# Mutating an antibody Fv against an XRE family transcriptional regulator

The target is an XRE family transcriptional regulator from Acetobacteraceae: MTQNITGRPIASMRSILADAVEMAGGQNAWARRTGIPQSVVSETLNERREVSESIVNALGYVTRTVCIPMKGQNHA

The starting Fv, with its heavy chain (HC) and light chain (LC) each numbered sequentially: VH: QVQLVQSGAEVKKPGSSVKVSCKASGYTSTNYVMHWVRQAPGQGLEWIGVIFDRVGETAYNQKFKGRATITADKSTSTAYMELSSLRSEDTAVYYCARKDYSIPEGRSYVGVWGQGTLVTVSS VL: QIQLTQSPSSLSASVGDRVTITCSASSSVNRMYWYQQKPGKAPKAWIYKTNNLYSGVPSRFSGSGSGTDYTLTISSLQPEDFATYYCQQNMNEPPTFGGGTKVEIK

A model of the two together, with the target as the first chain:
Amino acid sequence: MTQNITGRPIASMRSILADAVEMAGGQNAWARRTGIPQSVVSETLNERREVSESIVNALGYVTRTVCIPMKGQNHA
Amino acid sequence: QVQLVQSGAEVKKPGSSVKVSCKASGYTSTNYVMHWVRQAPGQGLEWIGVIFDRVGETAYNQKFKGRATITADKSTSTAYMELSSLRSEDTAVYYCARKDYSIPEGRSYVGVWGQGTLVTVSS
Amino acid sequence: QIQLTQSPSSLSASVGDRVTITCSASSSVNRMYWYQQKPGKAPKAWIYKTNNLYSGVPSRFSGSGSGTDYTLTISSLQPEDFATYYCQQNMNEPPTFGGGTKVEIK
């Protein structure tokens, strides 16, 4: 099976997390639904913790490591 | 374009129940949440609860402790809020407010409020 | 539950004045919402996700802030801006509103 995948910087997942939390009715509700500790959710939203793979997966994404040119360009 | 039209004012006796309706018209076919908020005379805004369209889940402000029931009828695009065991301090204007997550927020019907329904609880 | 403290509770200003309203949360939130309410009317969505204006909101309005401290600013007050402004958070259960700031025109 072949598919085209467009990635995004992992830091951008904080905005998606905030939207998901709001949609769930709050960070406690989202944490309970996903099984991620509420403290991890809170610290991630407040930038006291890097976005973890577990949060990325709970949002329906996967992580991949890519190499980009030193100029910072994305050749999509 | 999207409008929320609420049912008319009601006068109720203590101990009874009230059911306020909120009908959406215009663009109504997207993922949304419907909040219910009230405002007592001369007071600020107080959140009652919410219904999530996609799964029909509800959440309530604990203050209302089982007295509030929020439902929706997708076939008529109408949401309802029922408050039971009414007390005089429940006298307020009750609002429905809708947020559509499938529409860009700056161009969306996000934050559309109904006109309000005055519920007066008196002996 | 998150307490939102708005300051001032009321103010009176002249047309053309710069007006700043603050909203202080009892603990950190990720974003803030603002509503405008005129007497006898339902609230209107005004600012979303801290610093974004809803459609139709005049560009003299702006929002800013992070963590616990958020502001709504009117760069040049107009007569039609008299209203009560409410902040609101919905990141921590239950959603809560600030107590409101009433803006009156001299």
């Amino acid at each position: 099976m072949t598919q085209n995948i467009t990635g995004r910087p992992i830091a951008s997942m904080r905005s998606i997390l905030a939207d998901a939390v709001e949609m769930a009715g709050g960070q406690n509700a989202w944490a309970r639904r996903t099984g991620i500790p509420q403290s991890v959710v809170s610290e991630t939203l407040n930038e006291r913790r890097e976005v973890s793979e577990s949060i990325v997966n709970a949002l329906g994404y996967v992580t991949r490591t890519v190499c980009i040119p030193m100029k910072g360009q994305n050749h999509a | 374009q999207v409008q929320l039209v609420q049912s008319g004012a009601e006068v109720k006796k203590p101990g009874s129940s009230v059911k306020v309706s909120c009908k959406a018209s215009g663009y109504t076919s997207t993922n949304y949440v419907m909040h219910w908020v009230r405002q007592a005379p001369g007071q600020g805004l107080e959140w009652i609860g919410v219904i999530f369209d996609r799964v029909g889940e509800t959440a309530y402000n604990q203050k209302f402790k089982g007295r509030a029931t929020i439902t929706a009828d997708k076939s008529t695009s109408t949401a309802y809020m029922e408050l039971s065991s009414l007390r005089s301090e429940d006298t307020a204007v009750y609002y429905c407010a809708r947020k559509d997550y499938s529409i860009p927020e700056g161009r969306s019907y996000v934050g559309v409020w109904g006109q309000g329904t005055l519920v007066t609880v008196s002996s | 539950q998150i307490q939102l403290t708005q300051s001032p509770s009321s103010l009176s200003a002249s047309v053309g004045d710069r007006v700043t309203i603050t909203c202080s949360a009892s603990s950190s939130v990720n974003r803030m919402y603002w509503y405008q309410q005129k007497p006898g009317k339902a609230p209107k969505a005004w600012i979303y996700k801290t610093n974004n204006l809803y459609s139709g909101v005049p560009s003299r309005f702006s929002g800013s802030g992070s963590g616990t401290d958020y502001t709504l600013t009117i760069s040049s007050l107009q007569p039609e801006d008299f209203a009560t402004y409410y902040c609101q958070q919905n990141m921590n259960e239950p959603p809560t509103f600030g107590g409101g700031t009433k803006v009156e025109i001299k």

All structures and all effects on binding described here come from computation, not measurement.

1. LC M91L is predicted to be deleterious relative to the starting design. In CDR-L3, the methionine rests against target A18 and V21, and its backbone hydrogen bonds to that of target Q27. Leucine keeps these contacts and also touches target E22, but neighbouring LC N90 loses its hydrogen bond to E22. The branched side chain may fit less comfortably than flexible methionine, despite some new contacts from CDR-L1.

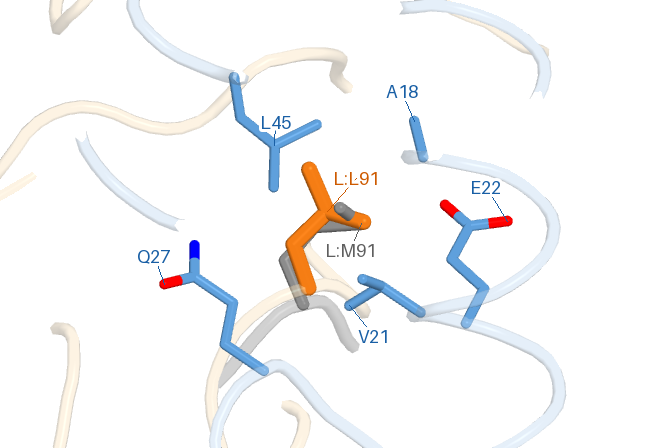
LC M91L beside target A18, V21, E22 and Q27, with the old side chain gray, the new one orange and target residues blue. These views use one predicted model apiece and draw its polar contacts as dashes; the text counts only contacts that most of the models share.

2. HC K99F is expected to reduce affinity greatly. In the starting design, this CDR-H3 lysine forms a salt bridge with target E22. Phenylalanine replaces the charged tip with a bulky ring that cannot make that bridge. The mutant has no reliably modelled pose, so the cost of lost charge cannot be separated from that of added bulk.

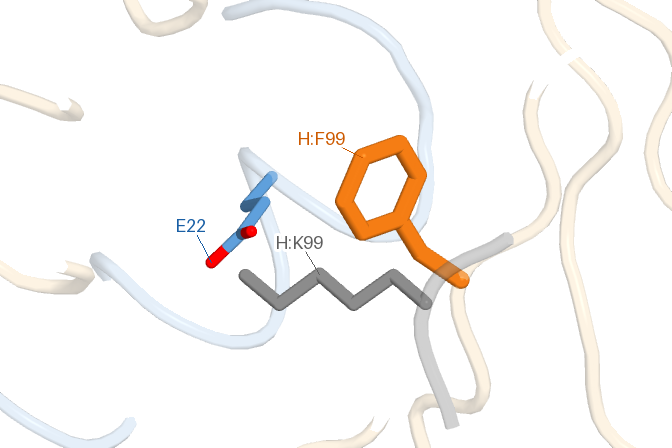
HC K99F next to target E22.

3. With HC V33Y, predicted binding is much weaker. The valine, in CDR-H1, makes no consistent contact with the target in the starting design. Tyrosine is far larger and may crowd the space near target E22 and M23, although the mutant cannot be placed with enough confidence to confirm this.

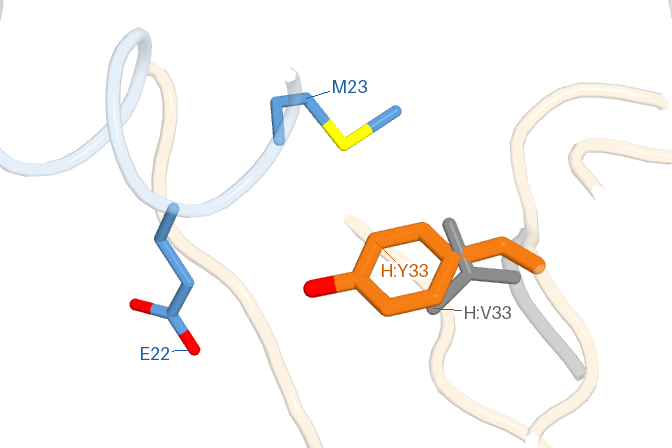
HC V33Y laid onto the earlier design's pose, near target E22 and M23.

4. LC E93D gives a poorer predicted binder than the starting design. The CDR-L3 glutamate lies against target G25, G26 and N28, where a loop leads into a helix, and hydrogen bonds to N28 and the backbone of A29. Aspartate keeps the charge but is one methylene shorter. Its pose is uncertain, so the contacts do not explain the loss.

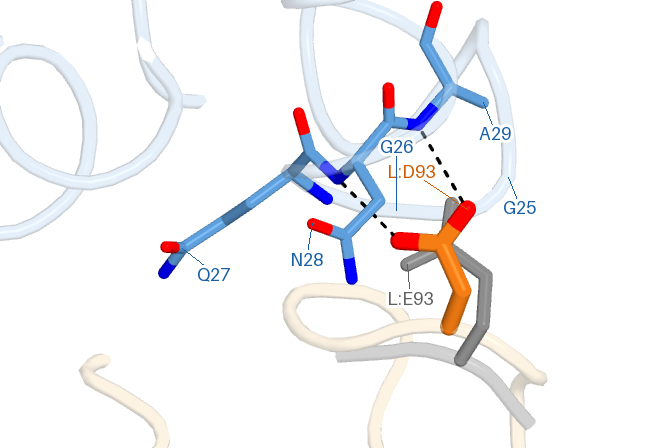
LC E93D beside the target stretch from G25 to A29.

5. Predicted affinity is far lower for LC M91D. The methionine covers target A18 and V21, a small hydrophobic patch on a helix. No dependable pose emerges with aspartate, but a short, charged side chain probably covers this patch poorly and pays a price for shedding its water.

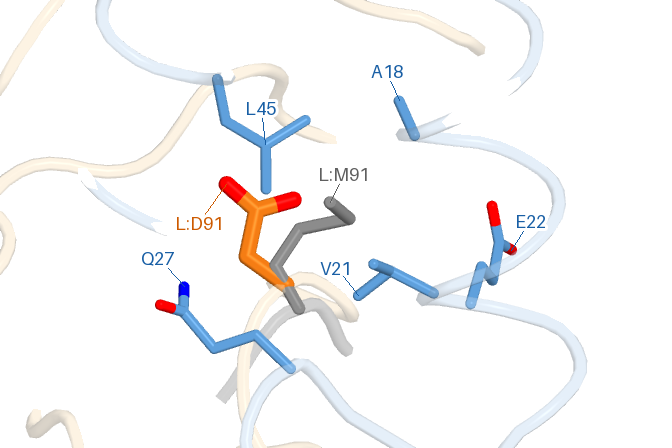
LC M91D laid onto the earlier design's pose, with target A18, V21, E22 and Q27.

6. LC E93L is predicted to be strongly deleterious. Leucine's side chain cannot accept the hydrogen bonds that glutamate receives from target N28 and A29. The mutant's placement is unresolved, but the result suggests that hydrocarbon is no substitute for a polar group here. The starting design remains the best design so far.

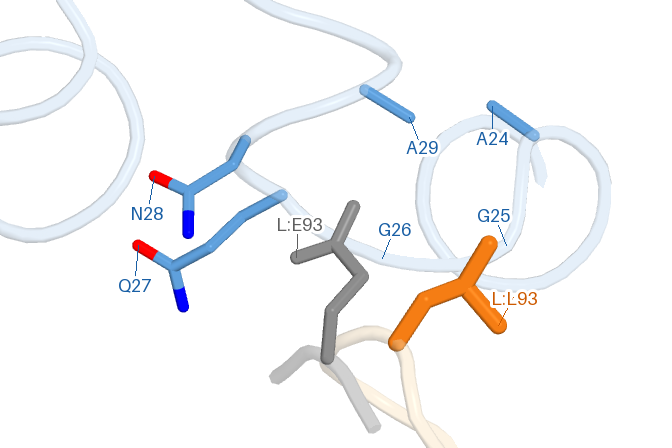
LC E93L laid onto the earlier design's pose, alongside target A24 to A29.

7. LC N90L is expected to enhance affinity greatly. The CDR-L3 asparagine both touches target E22 and hydrogen bonds to it, whereas leucine keeps only the packing. Elsewhere, HC E57 gains packing against target R33, HC Y101 meets target D19, and LC R31 hydrogen bonds to the backbone of target S15, while HC F52 lets go of target A24 and G25. Because E22 has other polar partners, including LC R31 and LC Y33, a snug nonpolar neighbour may be worth more than another hydrogen bond. This mutant becomes the best design so far, and LC N90L is carried forward.

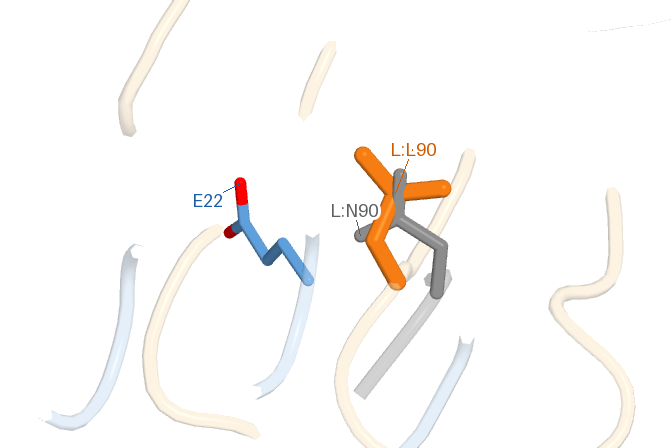
LC N90L next to target E22.

8. Adding HC D100E weakens predicted binding. Neither acid makes a lasting target contact from this CDR-H3 position, so the effect is probably indirect. HC F52 regains its contacts with target A24 and G25, but HC E57 loses its packing against target R33, and hydrogen bonds disappear between LC R31 and target S15 and between LC E93 and the target Q27 backbone. The longer side chain may alter how the loop sits.

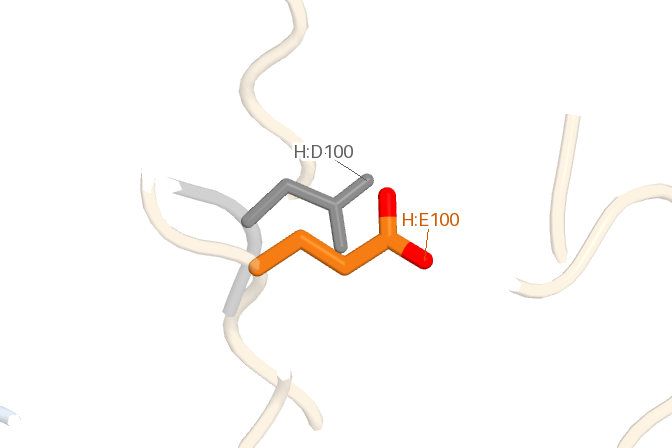
HC D100E, with no target residue close enough to be drawn.

9. LC E93M makes a much poorer predicted binder. In the best design so far, the glutamate hydrogen bonds to the backbone of target Q27, N28 and A29. Methionine loses these bonds and retains only a contact with target G25. The pose shifts too, and packing is lost between HC V33 and target M23, HC E57 and target R33, and HC Y101 and target D19. The carboxylate appears to help position the whole Fv.

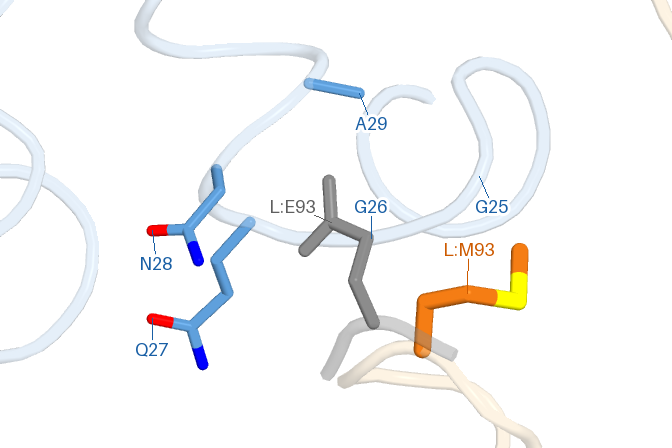
LC E93M with target G25, G26, Q27, N28 and A29.

10. For LC R31T, predicted affinity is much lower. This CDR-L1 arginine stretches along a target helix, hydrogen bonding to S15, lying against A18 and forming salt bridges with D19 and E22. Threonine yields no trustworthy pose. It has neither the reach nor the positive charge, both of which likely matter on this acidic surface.

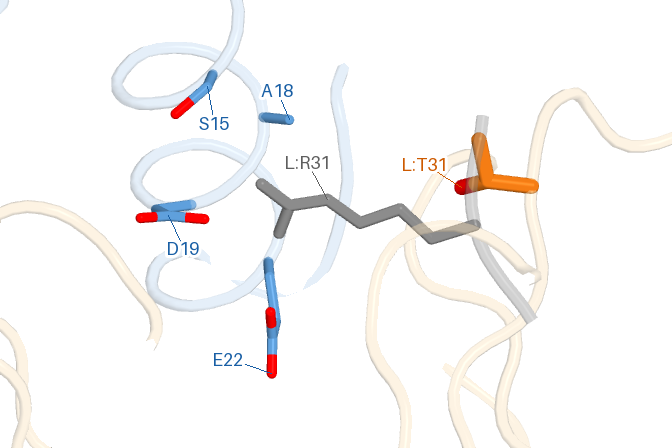
LC R31T beside target S15, A18, D19 and E22.

11. LC E93D, now made alongside LC N90L, is predicted to be beneficial. Aspartate gives up glutamate's contact with target G25 but still lies against G26 and N28 and keeps the hydrogen bonds to the backbone of Q27, N28 and A29. Backbone NH groups at the start of a helix are natural partners for a carboxylate, and the shorter acid may engage them with less loss of flexibility. The same mutation is predicted to be deleterious in mutant 4, so its value depends on LC position 90, perhaps through the seating of CDR-L3. The best design so far now carries both mutations.

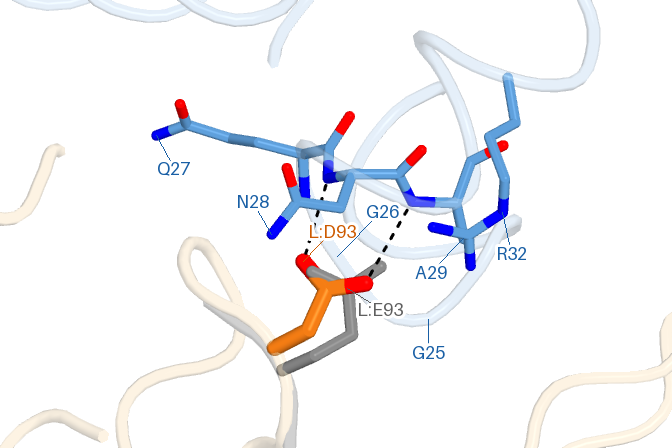
LC E93D near target G25 to A29 and R32.

12. In this new background, HC K99F is again expected to reduce affinity sharply. Here the lysine has no persistent target contact, and neither does phenylalanine, so a lost salt bridge cannot account for both results. HC Y101 loses its packing against target D19 and its hydrogen bond to target E22, and the HC T58 backbone loses its bond to target R33. The ring may disturb the arrangement of CDR-H3, which would also fit mutant 2.

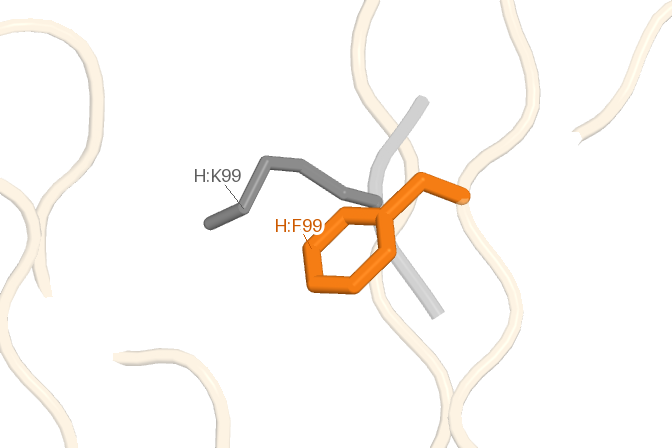
HC K99F, with no target residue near enough to show.

13. Predicted binding is far weaker with LC M91N. The methionine now sits against target A18, V21 and E22, while the asparagine mutant cannot be positioned reliably. Since uncharged asparagine fares badly, as aspartate does, charge alone is an unlikely explanation. Together with the milder loss for leucine, this points to a need for a long, flexible, nonpolar side chain.

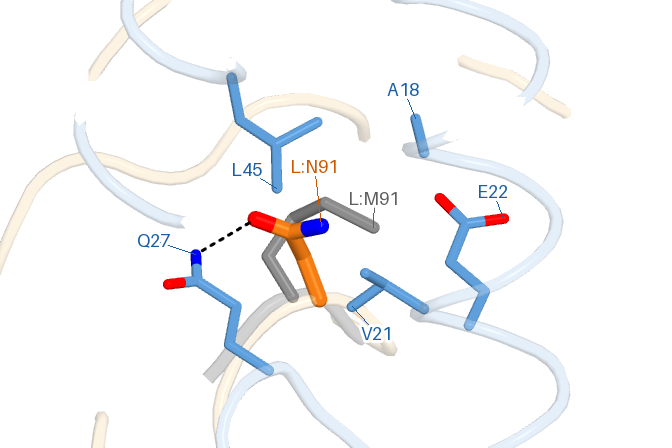
LC M91N with target A18, V21, E22 and Q27.

14. LC D93H is predicted to be highly deleterious. Aspartate's hydrogen bonds to the target backbone from Q27 to A29 vanish, and histidine only grazes target G25 and G26. Some contacts of the HC with target R33 and D19 are lost as well. A bulkier, mostly neutral ring seems unable to cap the helix as a carboxylate can, even though it is polar.

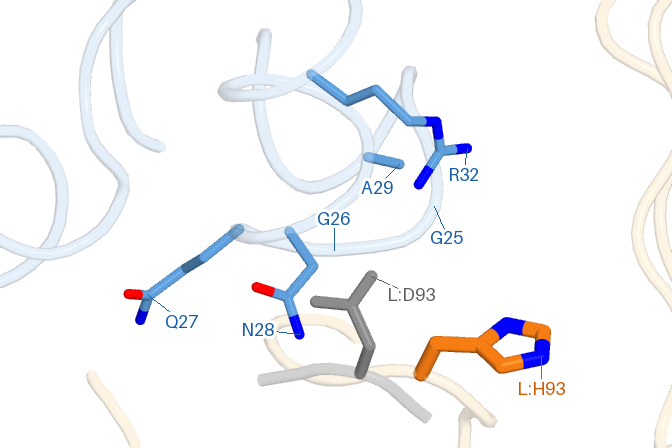
LC D93H near target G25 to A29 and R32.

15. HC Y101L lowers predicted affinity by a wide margin. In the best design so far, this CDR-H3 tyrosine lies across target D19, E22 and M23 and hydrogen bonds to E22. Leucine gives no convincing pose. It removes the aromatic ring and the hydroxyl together, so either loss could be responsible.

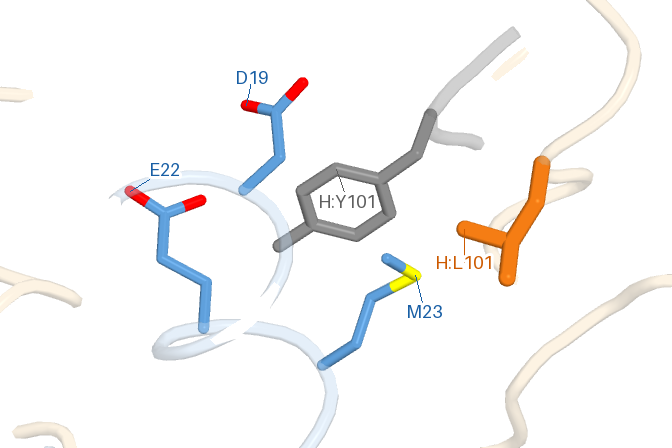
HC Y101L laid onto the earlier design's pose, with target D19, E22 and M23.

16. HC Y101F is also a much poorer predicted binder. Phenylalanine keeps the ring and its contact with target M23, but no longer touches D19 or E22 and cannot form the hydrogen bond. New contacts from HC F52 to target A24 and from HC P104 to target Y61 do not compensate. As only the hydroxyl is removed, its bond to E22 probably helps hold the ring against the helix.

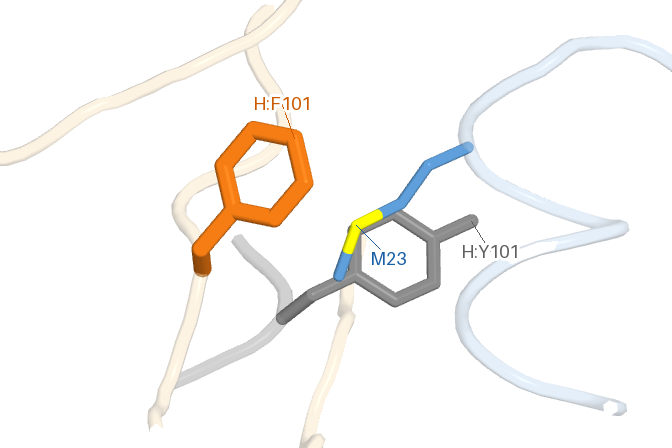
HC Y101F beside target M23, with the old binder laid onto the new pose.

17. LC L90T is expected to reduce affinity substantially. Threonine touches target E22, as leucine does, and adds a hydrogen bond to it. However, HC Y101 loses its own bond to E22 and its contact with target D19, and the HC T58 backbone parts from target R33. Both asparagine and threonine bond to E22 from this position, and both fall well behind leucine. A polar residue here may compete with more useful partners for that glutamate.

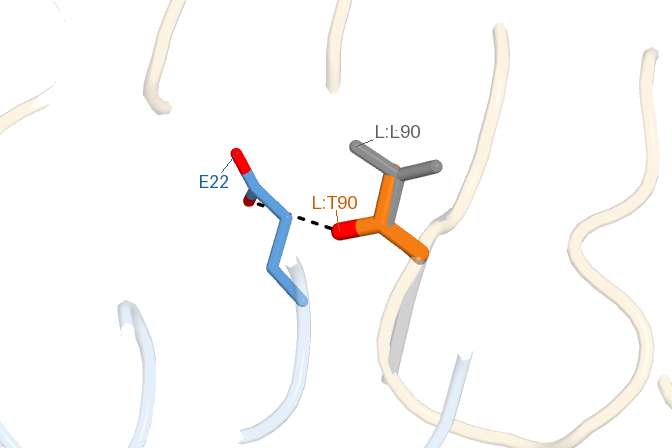
LC L90T next to target E22.

The best design overall is mutant 11, which carries LC N90L and LC E93D: VH: QVQLVQSGAEVKKPGSSVKVSCKASGYTSTNYVMHWVRQAPGQGLEWIGVIFDRVGETAYNQKFKGRATITADKSTSTAYMELSSLRSEDTAVYYCARKDYSIPEGRSYVGVWGQGTLVTVSS VL: QIQLTQSPSSLSASVGDRVTITCSASSSVNRMYWYQQKPGKAPKAWIYKTNNLYSGVPSRFSGSGSGTDYTLTISSLQPEDFATYYCQQLMNDPPTFGGGTKVEIK

Its predicted binding is much stronger than that of the starting design, although confidence in the modelled interface is only moderate.

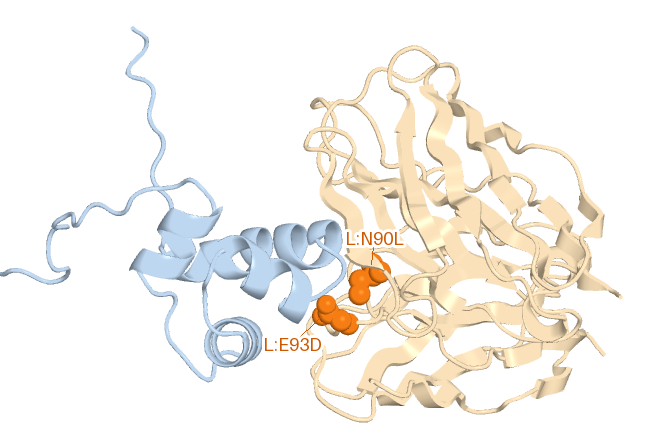
The final complex, with the target pale blue, the binder pale orange and the side chains that differ from the start as orange spheres.

The predictions favor a binder that surrounds the target's acidic helix face at D19 and E22 with a particular mix of side chains. LC R31 supplies length and positive charge, and HC Y101 supplies a ring bearing a hydroxyl. LC position 90 does best with nonpolar leucine, which leaves hydrogen bonding with E22 to its neighbours. LC Y33 and LC K49 also engage these acids, and HC E57 pairs with target R33, though none of them is tested by mutation.

Nearby, the hydrophobic patch at target A18 and V21 favors methionine at LC 91. The target backbone from Q27 to A29 favors a carboxylate at LC 93, with aspartate preferred once LC L90 is present.

The predictions argue against polar residues at LC 90 and 91, nonacidic residues at LC 93, a short neutral residue at LC 31, and removing the hydroxyl of HC Y101. They also disfavor added bulk at HC 33, 99 and 100, even where the original residue makes no steady contact with the target.